Side-chain changes in a nanobody against a DUF4348 domain-containing protein

The site on this DUF4348 domain-containing protein from Balneolaceae posed a problem of mixed chemistry. Its strands placed hydrophobic side chains among charged and polar ones, so a nanobody (VHH) had to cover the former while leaving the latter partnered or exposed to water. All structures and binding effects were computed rather than measured, and may be mistaken.

Target sequence: MRYFPIIILILFQTATAQTSDGTEVIQAVLDADQIENYLHLDLPERTPLYLLKNKFVDETVDLSVKGQKVLLIEEESDSVKNYIQFLDLDIGEDKAEFELYYKMENMLIKGRLKRLDGQWQVDAIEDIIEF

Starting nanobody: EVQLAESGGGLVEPGGSLRLSCAASGRITSSTPMGWGRQAPGKQRELVATILKGDFPLYVDSVKGRFTISRDNAKNTVYLQMNSLKPEDTAVYYCNAALGGSLHEGDLSWGQGTQVTVSS

Predicted structure:
């Protein structure tokens, strides 16, 4: 009789868990119905969606919307109109807050998230301003 | 409490320029959103330009490329440089501040206003 030893690998997830929280929060914002409806992501010209790189968003994010990869841009460009810029992103253990600017609609959105059962969800949209 | 004092309004020909200033006093910081709204005769007051935390500027589409908002944080003063003025820019211009962070009309603190008239 042969025994196959089962090796249980315990993976230490320290710094990567906190990095993935940032990406997970942004993904939850982009997936929220309240946000998607303002971005009009059902229209073909509203994909791909871009994010402006800044202190809240770096090259390690891996995000998708409507089955398409969200792309990064380094700076404002007249050739890229369909982008979001996070102006604030404050992530706590079970609560987060954000403010974003959507260039295509000249729109500010402010909201908050909660973490429930290990998953981030938009809890409320606190303010929407179209210019 | 905040006090907002506008200046720089006047009469100018189409194509001309004006620079509005708004001196702020009271509970204002460099993180307080500040800006300008305008009210033309017979119309509701509308936002024109806002400068957010980090000096991030926003404009309504009708003034983009013609108007520039800026802030001098040392003087607690916000400026609106208005170039290529048109008759439809004629309005009373009001300085505003978002002490609670909301940009909705009823949540803003407003100044007394300064008249801008663009006419030949």
């Amino acid at each position: 009789m042969r025994y196959f030893p089962i090796i249980i690998l315990i993976l230490f997830q320290t710094a990567t868990a906190q990095t993935s929280d940032g990406t997970e929060v942004i993904q939850a914002v982009l997936d929220a119905d309240q946000i998607e409806n303002y971005l009009h992501l059902d229209l073909p010209e509203r994909t791909p969606l871009y994010l402006l790189k800044n202190k809240f968003v770096d090259e390690t994010v891996d995000l998708s919307v409507k089955g398409q990869k969200v792309l990064l841009i380094e700076e404002e460009s007249d050739s890229v109109k369909n982008y979001i810029q996070f102006l604030d992103l404050d992530i706590g253990e079970d609560k987060a807050e954000f403010e974003l600017y959507y260039k295509m609609e000249n729109m500010l959105i402010k909201g908050r998230l909660k973490r429930l059962d290990g998953q981030w969800q938009v809890d409320a949209i606190e303010d929407i301003i179209e210019f | 409490e905040v006090q907002l004092a506008e200046s720089g309004g006047g009469l100018v020909e189409p194509g001309g320029s004006l620079r509005l200033s708004c001196a702020a006093s009271g509970r204002i910081t460099s993180s307080t959103p500040m800006g300008w709204g305008r009210q033309a005769p017979g119309k509701q007051r509308e936002l024109v330009a806002t400068i957010l935390k980090g000096d991030f500027p926003l404009y309504v589409d009708s003034v983009k490329g013609r108007f520039t908002i800026s802030r001098d944080n040392a003087k607690n003063t916000v400026y609106l440089q208005m170039n290529s003025l048109k008759p439809e820019d004629t309005a009373v211009y009001y300085c505003n501040a978002a002490l609670g962070g909301s940009l909705h009309e009823g949540d803003l603190s407003w100044g007394q206003g300064t008249q801008v008239t663009v006419s030949s």

Residues were numbered sequentially along each chain, not by an antibody scheme. Initially, binder CDR2 and its flanking framework lay against target Q85, L87, Y101, N106, L108 and F131, while CDR3 reached D127, I129 and F131. All changes were to the binder, and each design was compared with the baseline, the best design up to that point.

Design 1. Versus the baseline, the K53H, S102T, L103S variant was predicted to be a much weaker binder. It could not be placed reliably on the target. K53 in CDR2 and S102 in CDR3 had only grazed target D88 and D127, respectively, whereas L103 had covered I129 and F131. Losing that hydrophobic cover to serine was a plausible cause, though not an isolated one.

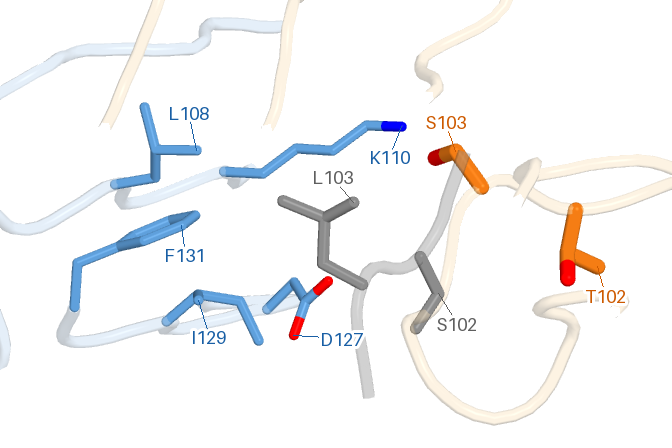
L103S and S102T laid onto the earlier design's pose near target D127, I129 and F131, with old side chains gray, new ones orange and target residues blue. Each close-up shows one of several predicted models, with close polar atoms joined by dashes; the text counts only contacts that most of the models share.

Design 2. Carrying F56Y and L103A, the nanobody was expected to bind far more weakly, and its position was uncertain. F56 in CDR2 had rested against target Q85, L87 and Y101. Tyrosine added a hydroxyl there, while alanine removed most of the side chain that had reached target I129 and F131. Either could have been responsible.

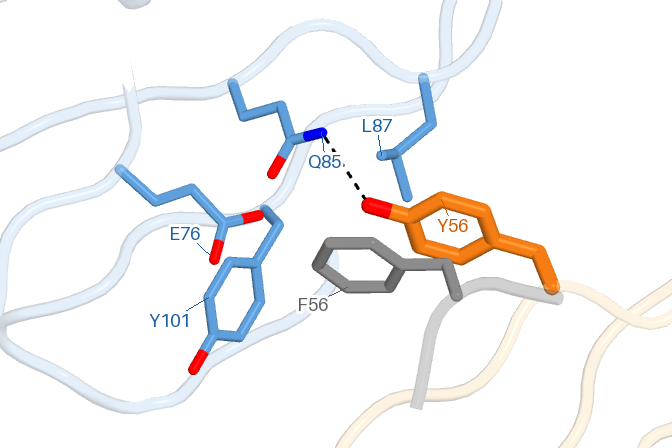
F56Y with target Q85, L87 and Y101.

Design 3. G54D and H104L were evaluated next, and the modelled binding was tighter. Position 54 in CDR2 made no consistent contact before or after. In CDR3, L104 kept the histidine's contact with target I129, a suitable hydrophobic partner, but gave up its hydrogen bond to D127. Binder S102 now bonded to D127, and K53 settled against target D88, which may have contributed. Both changes entered the baseline.

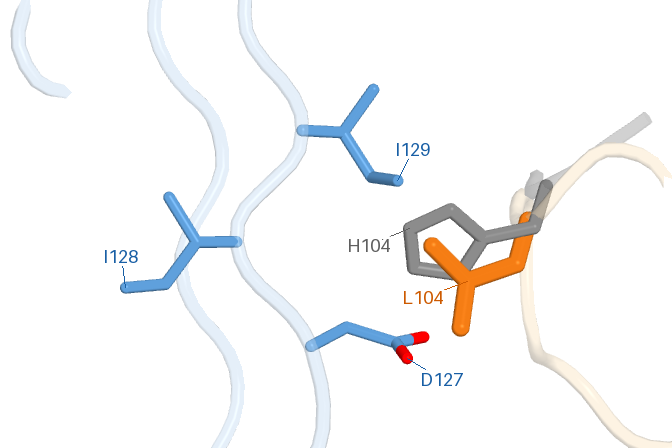
H104L with target D127, I128 and I129.

Design 4. The changes L103V and L104F brought a decline in predicted binding. Where L103 had covered target I129 and F131, the shorter valine only brushed L108 and I129, and framework L47 also lost target F131. F104 spread across target D127, I128 and I129, but its wider contact apparently did not compensate.

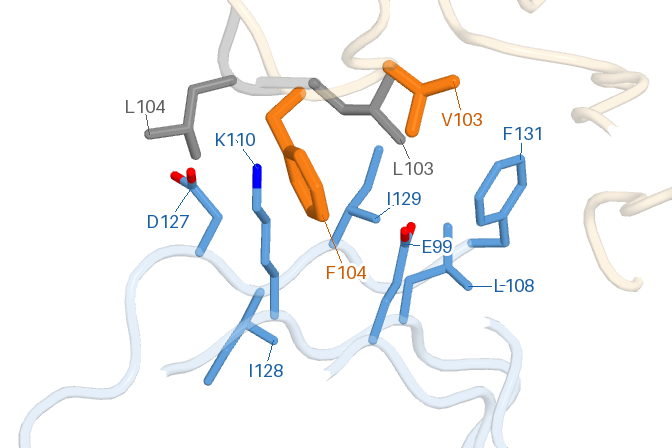
L104F and L103V with target L108, D127, I128, I129 and F131.

Design 5. Variant L58G, S102Y, L104Y showed a large loss in computed affinity and had no dependable binding mode. Glycine removed a CDR2 side chain that had touched target Y101, L108 and F131. The tyrosines put bulky rings where S102 had bonded to target D127 and L104 had met I129. Lost packing and crowding could not be distinguished.

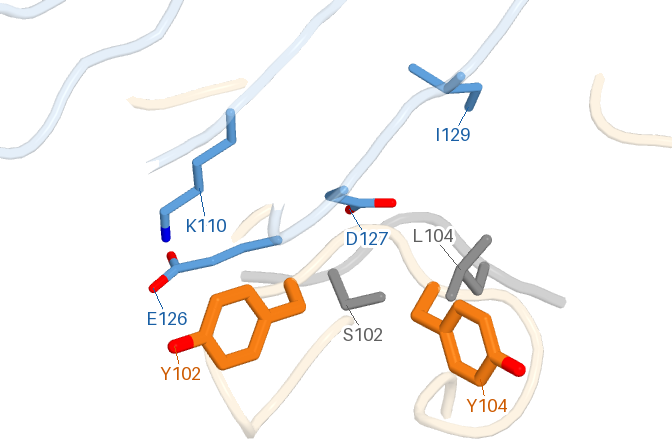
S102Y and L104Y with target K110, E126, D127 and I129.

Design 6. Against the target, the L58V, D107N variant was predicted to outperform the baseline. V58 retained leucine's contacts with target Y101, L108 and F131, suggesting that a compact hydrophobic group sufficed. N107 removed a CDR3 charge but, like the aspartate, had no regular partner. Binder L103 gained a backbone hydrogen bond to target D127 while losing F131. Both changes were kept, their separate contributions unresolved.

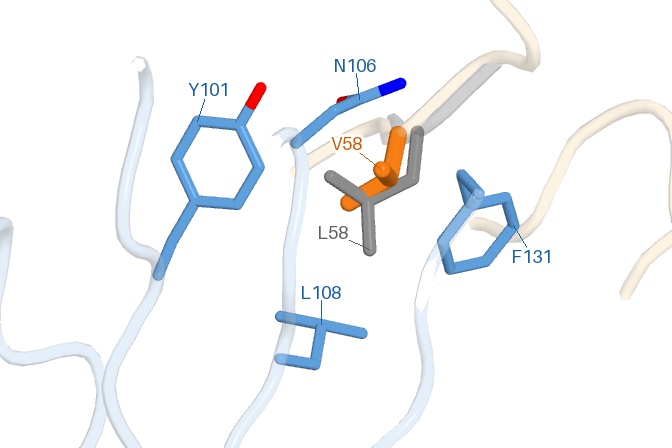
L58V with target Y101, L108 and F131.

Design 7. Relative to the new baseline, the V58W, L104Y variant was probably a far weaker binder. No trustworthy complex emerged. Tryptophan may have been too large for the space valine filled among target Y101, L108 and F131, although the tyrosine replacing leucine beside I129 could also have interfered.

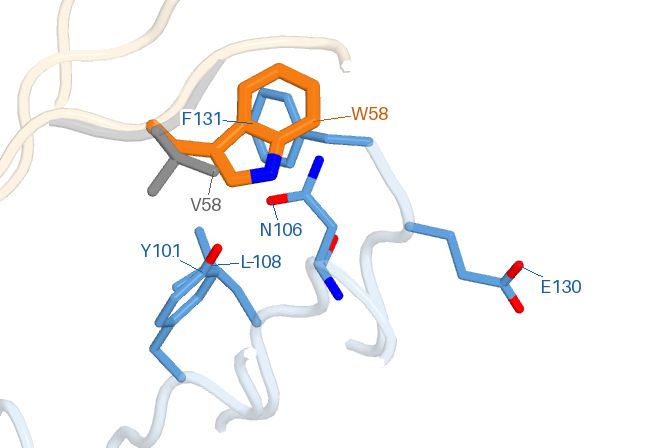
V58W laid onto the earlier design's pose near target Y101, L108 and F131.

Design 8. With V58W and Y59F, the nanobody was expected to bind much more weakly, and its placement was again unresolved. Y59 in CDR2 had bonded to target N106 through its backbone, which phenylalanine could also do. Crowding by W58, shared with design 7, was therefore the likelier explanation.

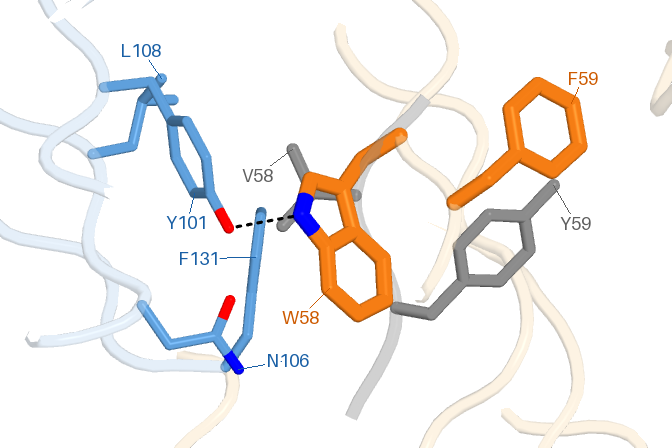
V58W and Y59F with target Y101, N106, L108 and F131.

Design 9. The CDR2 pair T50D and L52F gave much looser modelled binding. D50 still lay against target F131, and F52 added F131 to leucine's contact with L108, but framework D61 lost its hydrogen bond to target N106. A carboxylate against an aromatic ring may have been costly to desolvate, or the larger F52 may have shifted the fit.

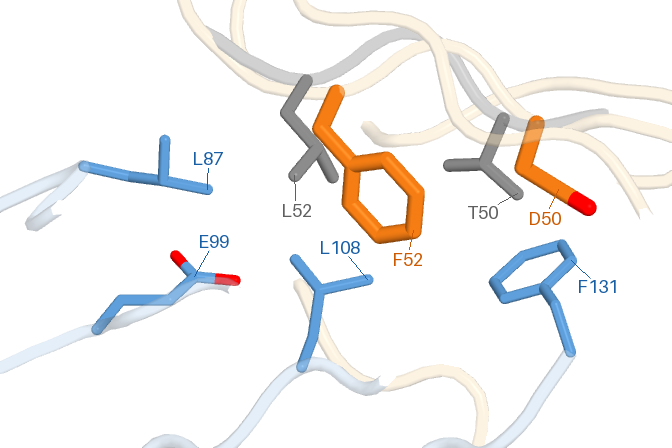
L52F and T50D with target L108 and F131.

Design 10. Introducing P57T in CDR2 with L99P and G100N in CDR3 improved predicted binding. None of these positions consistently touched the target before or after, and the only new contact was between binder L104 and target D127. The contacts did not explain the result, although exchanging prolines and glycine could have altered loop shape. All three changes were carried forward.

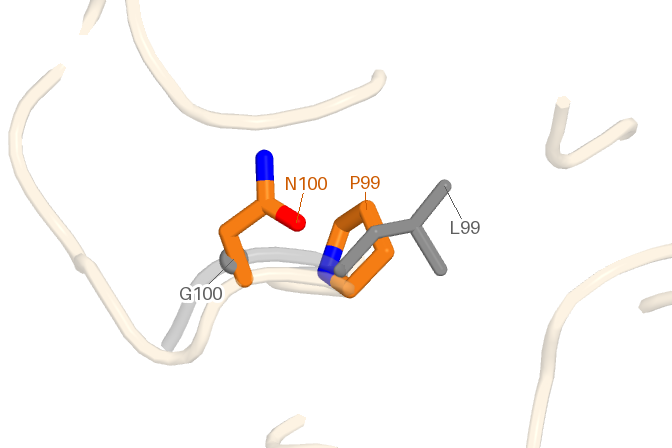
G100N and L99P, with no target residue close enough to be drawn.

Design 11. Variant D54G, S102P suffered a large loss in predicted affinity. Glycine gave up a marginal contact with target K55. Proline, lacking serine's hydroxyl, lost the hydrogen bond to target D127 and only skimmed E126 and D127. Binder K53 also left target D88, and the G101 backbone bond to target K110 disappeared, suggesting disturbance of both loops.

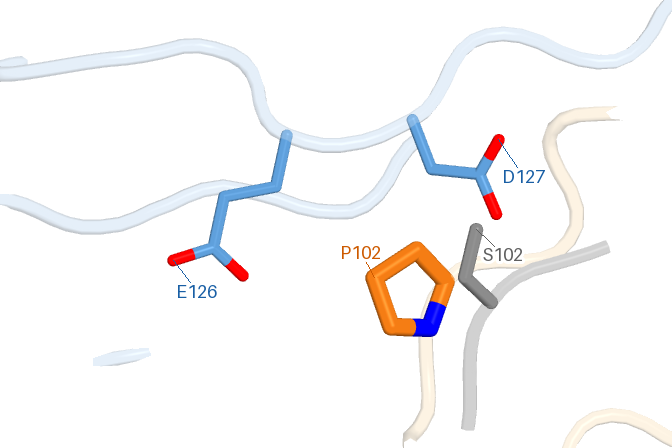
S102P with target E126 and D127.

Design 12. The K53G, S102G variant performed far worse than the baseline in the calculations. The glycines removed the K53 salt bridge to target D88 and the S102 hydrogen bond to D127. Binder V58 also lost target Y101 and L108, and G101 its bond to K110. The polar pairs may thus have helped hold the hydrophobic contacts in place.

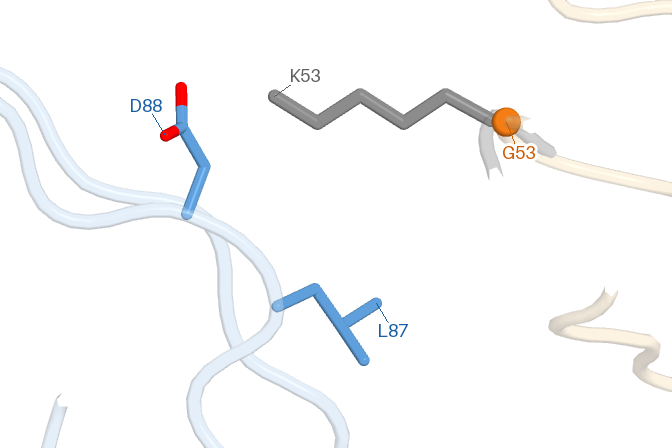
K53G with target L87 and D88.

Design 13. Compared with the baseline, the Y59F, L104I variant was probably an equally good binder. F59 preserved the backbone bond to target N106, so the hydroxyl appeared dispensable, supporting the reading of design 8. I104 kept contact with target D127 but not I129. The baseline was retained.

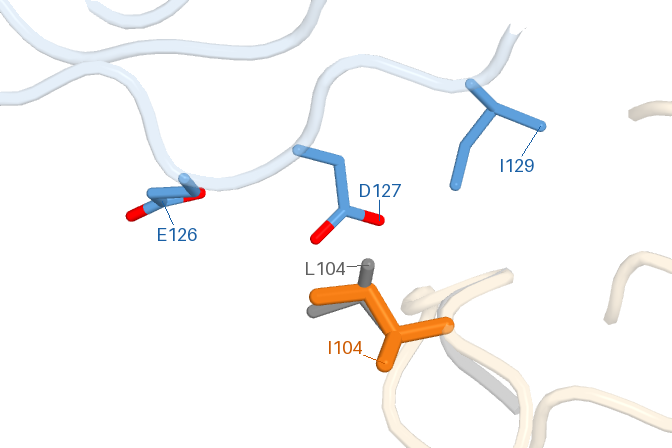
L104I with target E126, D127 and I129.

Design 14. Carrying T50S, D54E and F56L, the nanobody was predicted to bind more weakly. S50 still met target F131, while L56 kept L87 and Y101 but lost Q85. Salt bridges formed from E54 to target K55 and from binder K53 to target E99, and L103 regained F131. However, K53 lost its packing against target D88, V58 lost L108, and L103 lost its backbone bond to D127. The new charge pairs apparently did not offset these losses.

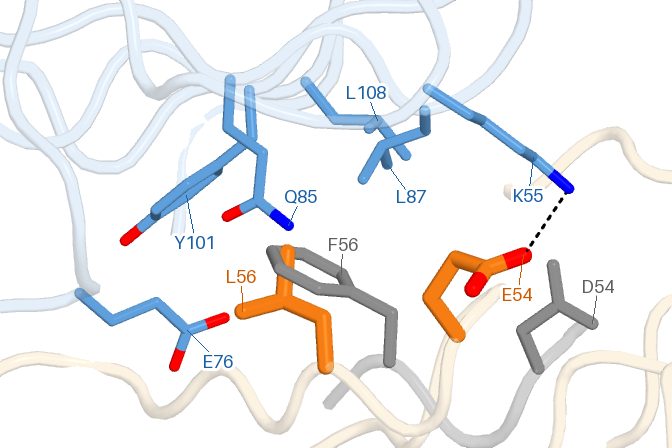
F56L and D54E with target K55, Q85, L87 and Y101.

Design 15. With L104A and G106T, modelled binding was about as tight as the baseline's. Alanine made only glancing contact with target D127 and I129, where leucine had rested, and CDR3 position 106 remained without a regular partner. Leucine's bulk at 104 therefore seemed inessential. Neither change was kept.

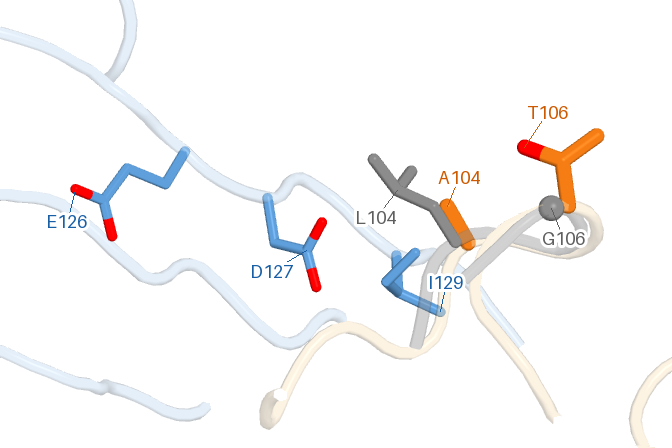
L104A and G106T with target E126, D127 and I129.

Design 16. The changes S102D and L104I led to a decline in expected binding. D102 replaced the hydrogen bond to target D127 with a nearby like charge, and I104 only brushed E126, D127 and I129. Because L104I had been tolerated in design 13, repulsion between the aspartates was the probable cause.

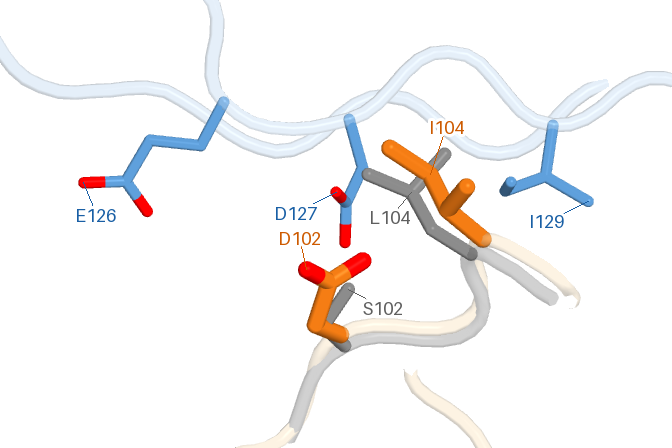
L104I and S102D with target E126, D127 and I129.

Design 17. Variant G101A, L103F lost predicted affinity. Both CDR3 positions kept their backbone bonds, to target K110 and D127 respectively, and F103 lay against D127 as well as I129. However, binder L104 lost both of those residues, and framework V60 lost target F131. The added bulk may have displaced neighbouring side chains.

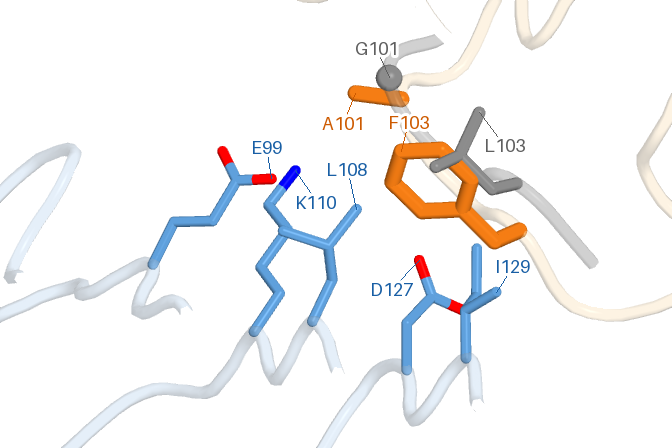
L103F and G101A with target K110, D127 and I129.

Design 18. The Y59D, L103Y variant was predicted to perform worse than the baseline. D59 kept the backbone bond to target N106, but binder D61 lost its own bond there. Y103 retained leucine's contacts, extended to target E99, L108 and K110, and hydrogen-bonded to E99. As in design 17, L104 lost target D127 and I129, suggesting that a ring at 103 gained contacts at its neighbour's expense.

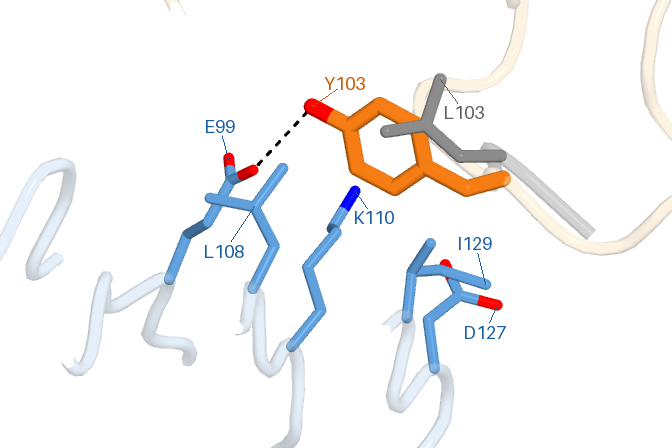
L103Y with target E99, L108, K110, D127 and I129.

Design 10 was the best overall, combining G54D, P57T, L58V, L99P, G100N, H104L and D107N. It was predicted to bind far better than the starting nanobody, with a confidently modelled interface.

Final nanobody: EVQLAESGGGLVEPGGSLRLSCAASGRITSSTPMGWGRQAPGKQRELVATILKDDFTVYVDSVKGRFTISRDNAKNTVYLQMNSLKPEDTAVYYCNAAPNGSLLEGNLSWGQGTQVTVSS

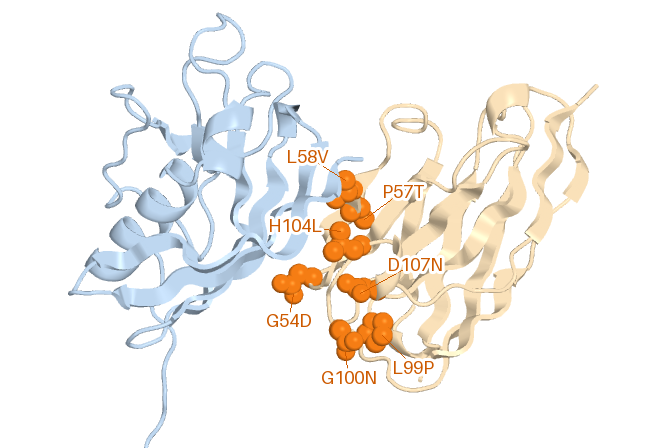
The whole final complex, with the target pale blue, the binder pale orange and side chains that differ from the start as orange spheres.

Although changes were never tested singly, the predictions favored close-fitting, uncharged side chains over the target's hydrophobic residues. Binder F56 covered target Q85, L87 and Y101, L52 met L108, and a compact V58 sat among Y101, L108 and F131. Binder L47, T50 and V60 also surrounded target F131. Against target I129, leucine was favored at 103, as designs with smaller or aromatic replacements all fared worse, whereas 104 tolerated leucine, isoleucine or alanine.

Around this core, the predictions favored a lysine at 53 for target D88 and a small hydrogen-bonding serine at 102 for D127. Backbone bonds ran from binder 59, 101 and 103 to target N106, K110 and D127, respectively, and framework D61 and K64 also bonded to N106. They argued against tryptophan at 58, an acid at 102, and removing the side chains at 53 and 102. Less clearly, they disfavored aromatics at 104 and the pairing of an acid at 50 with a ring at 52.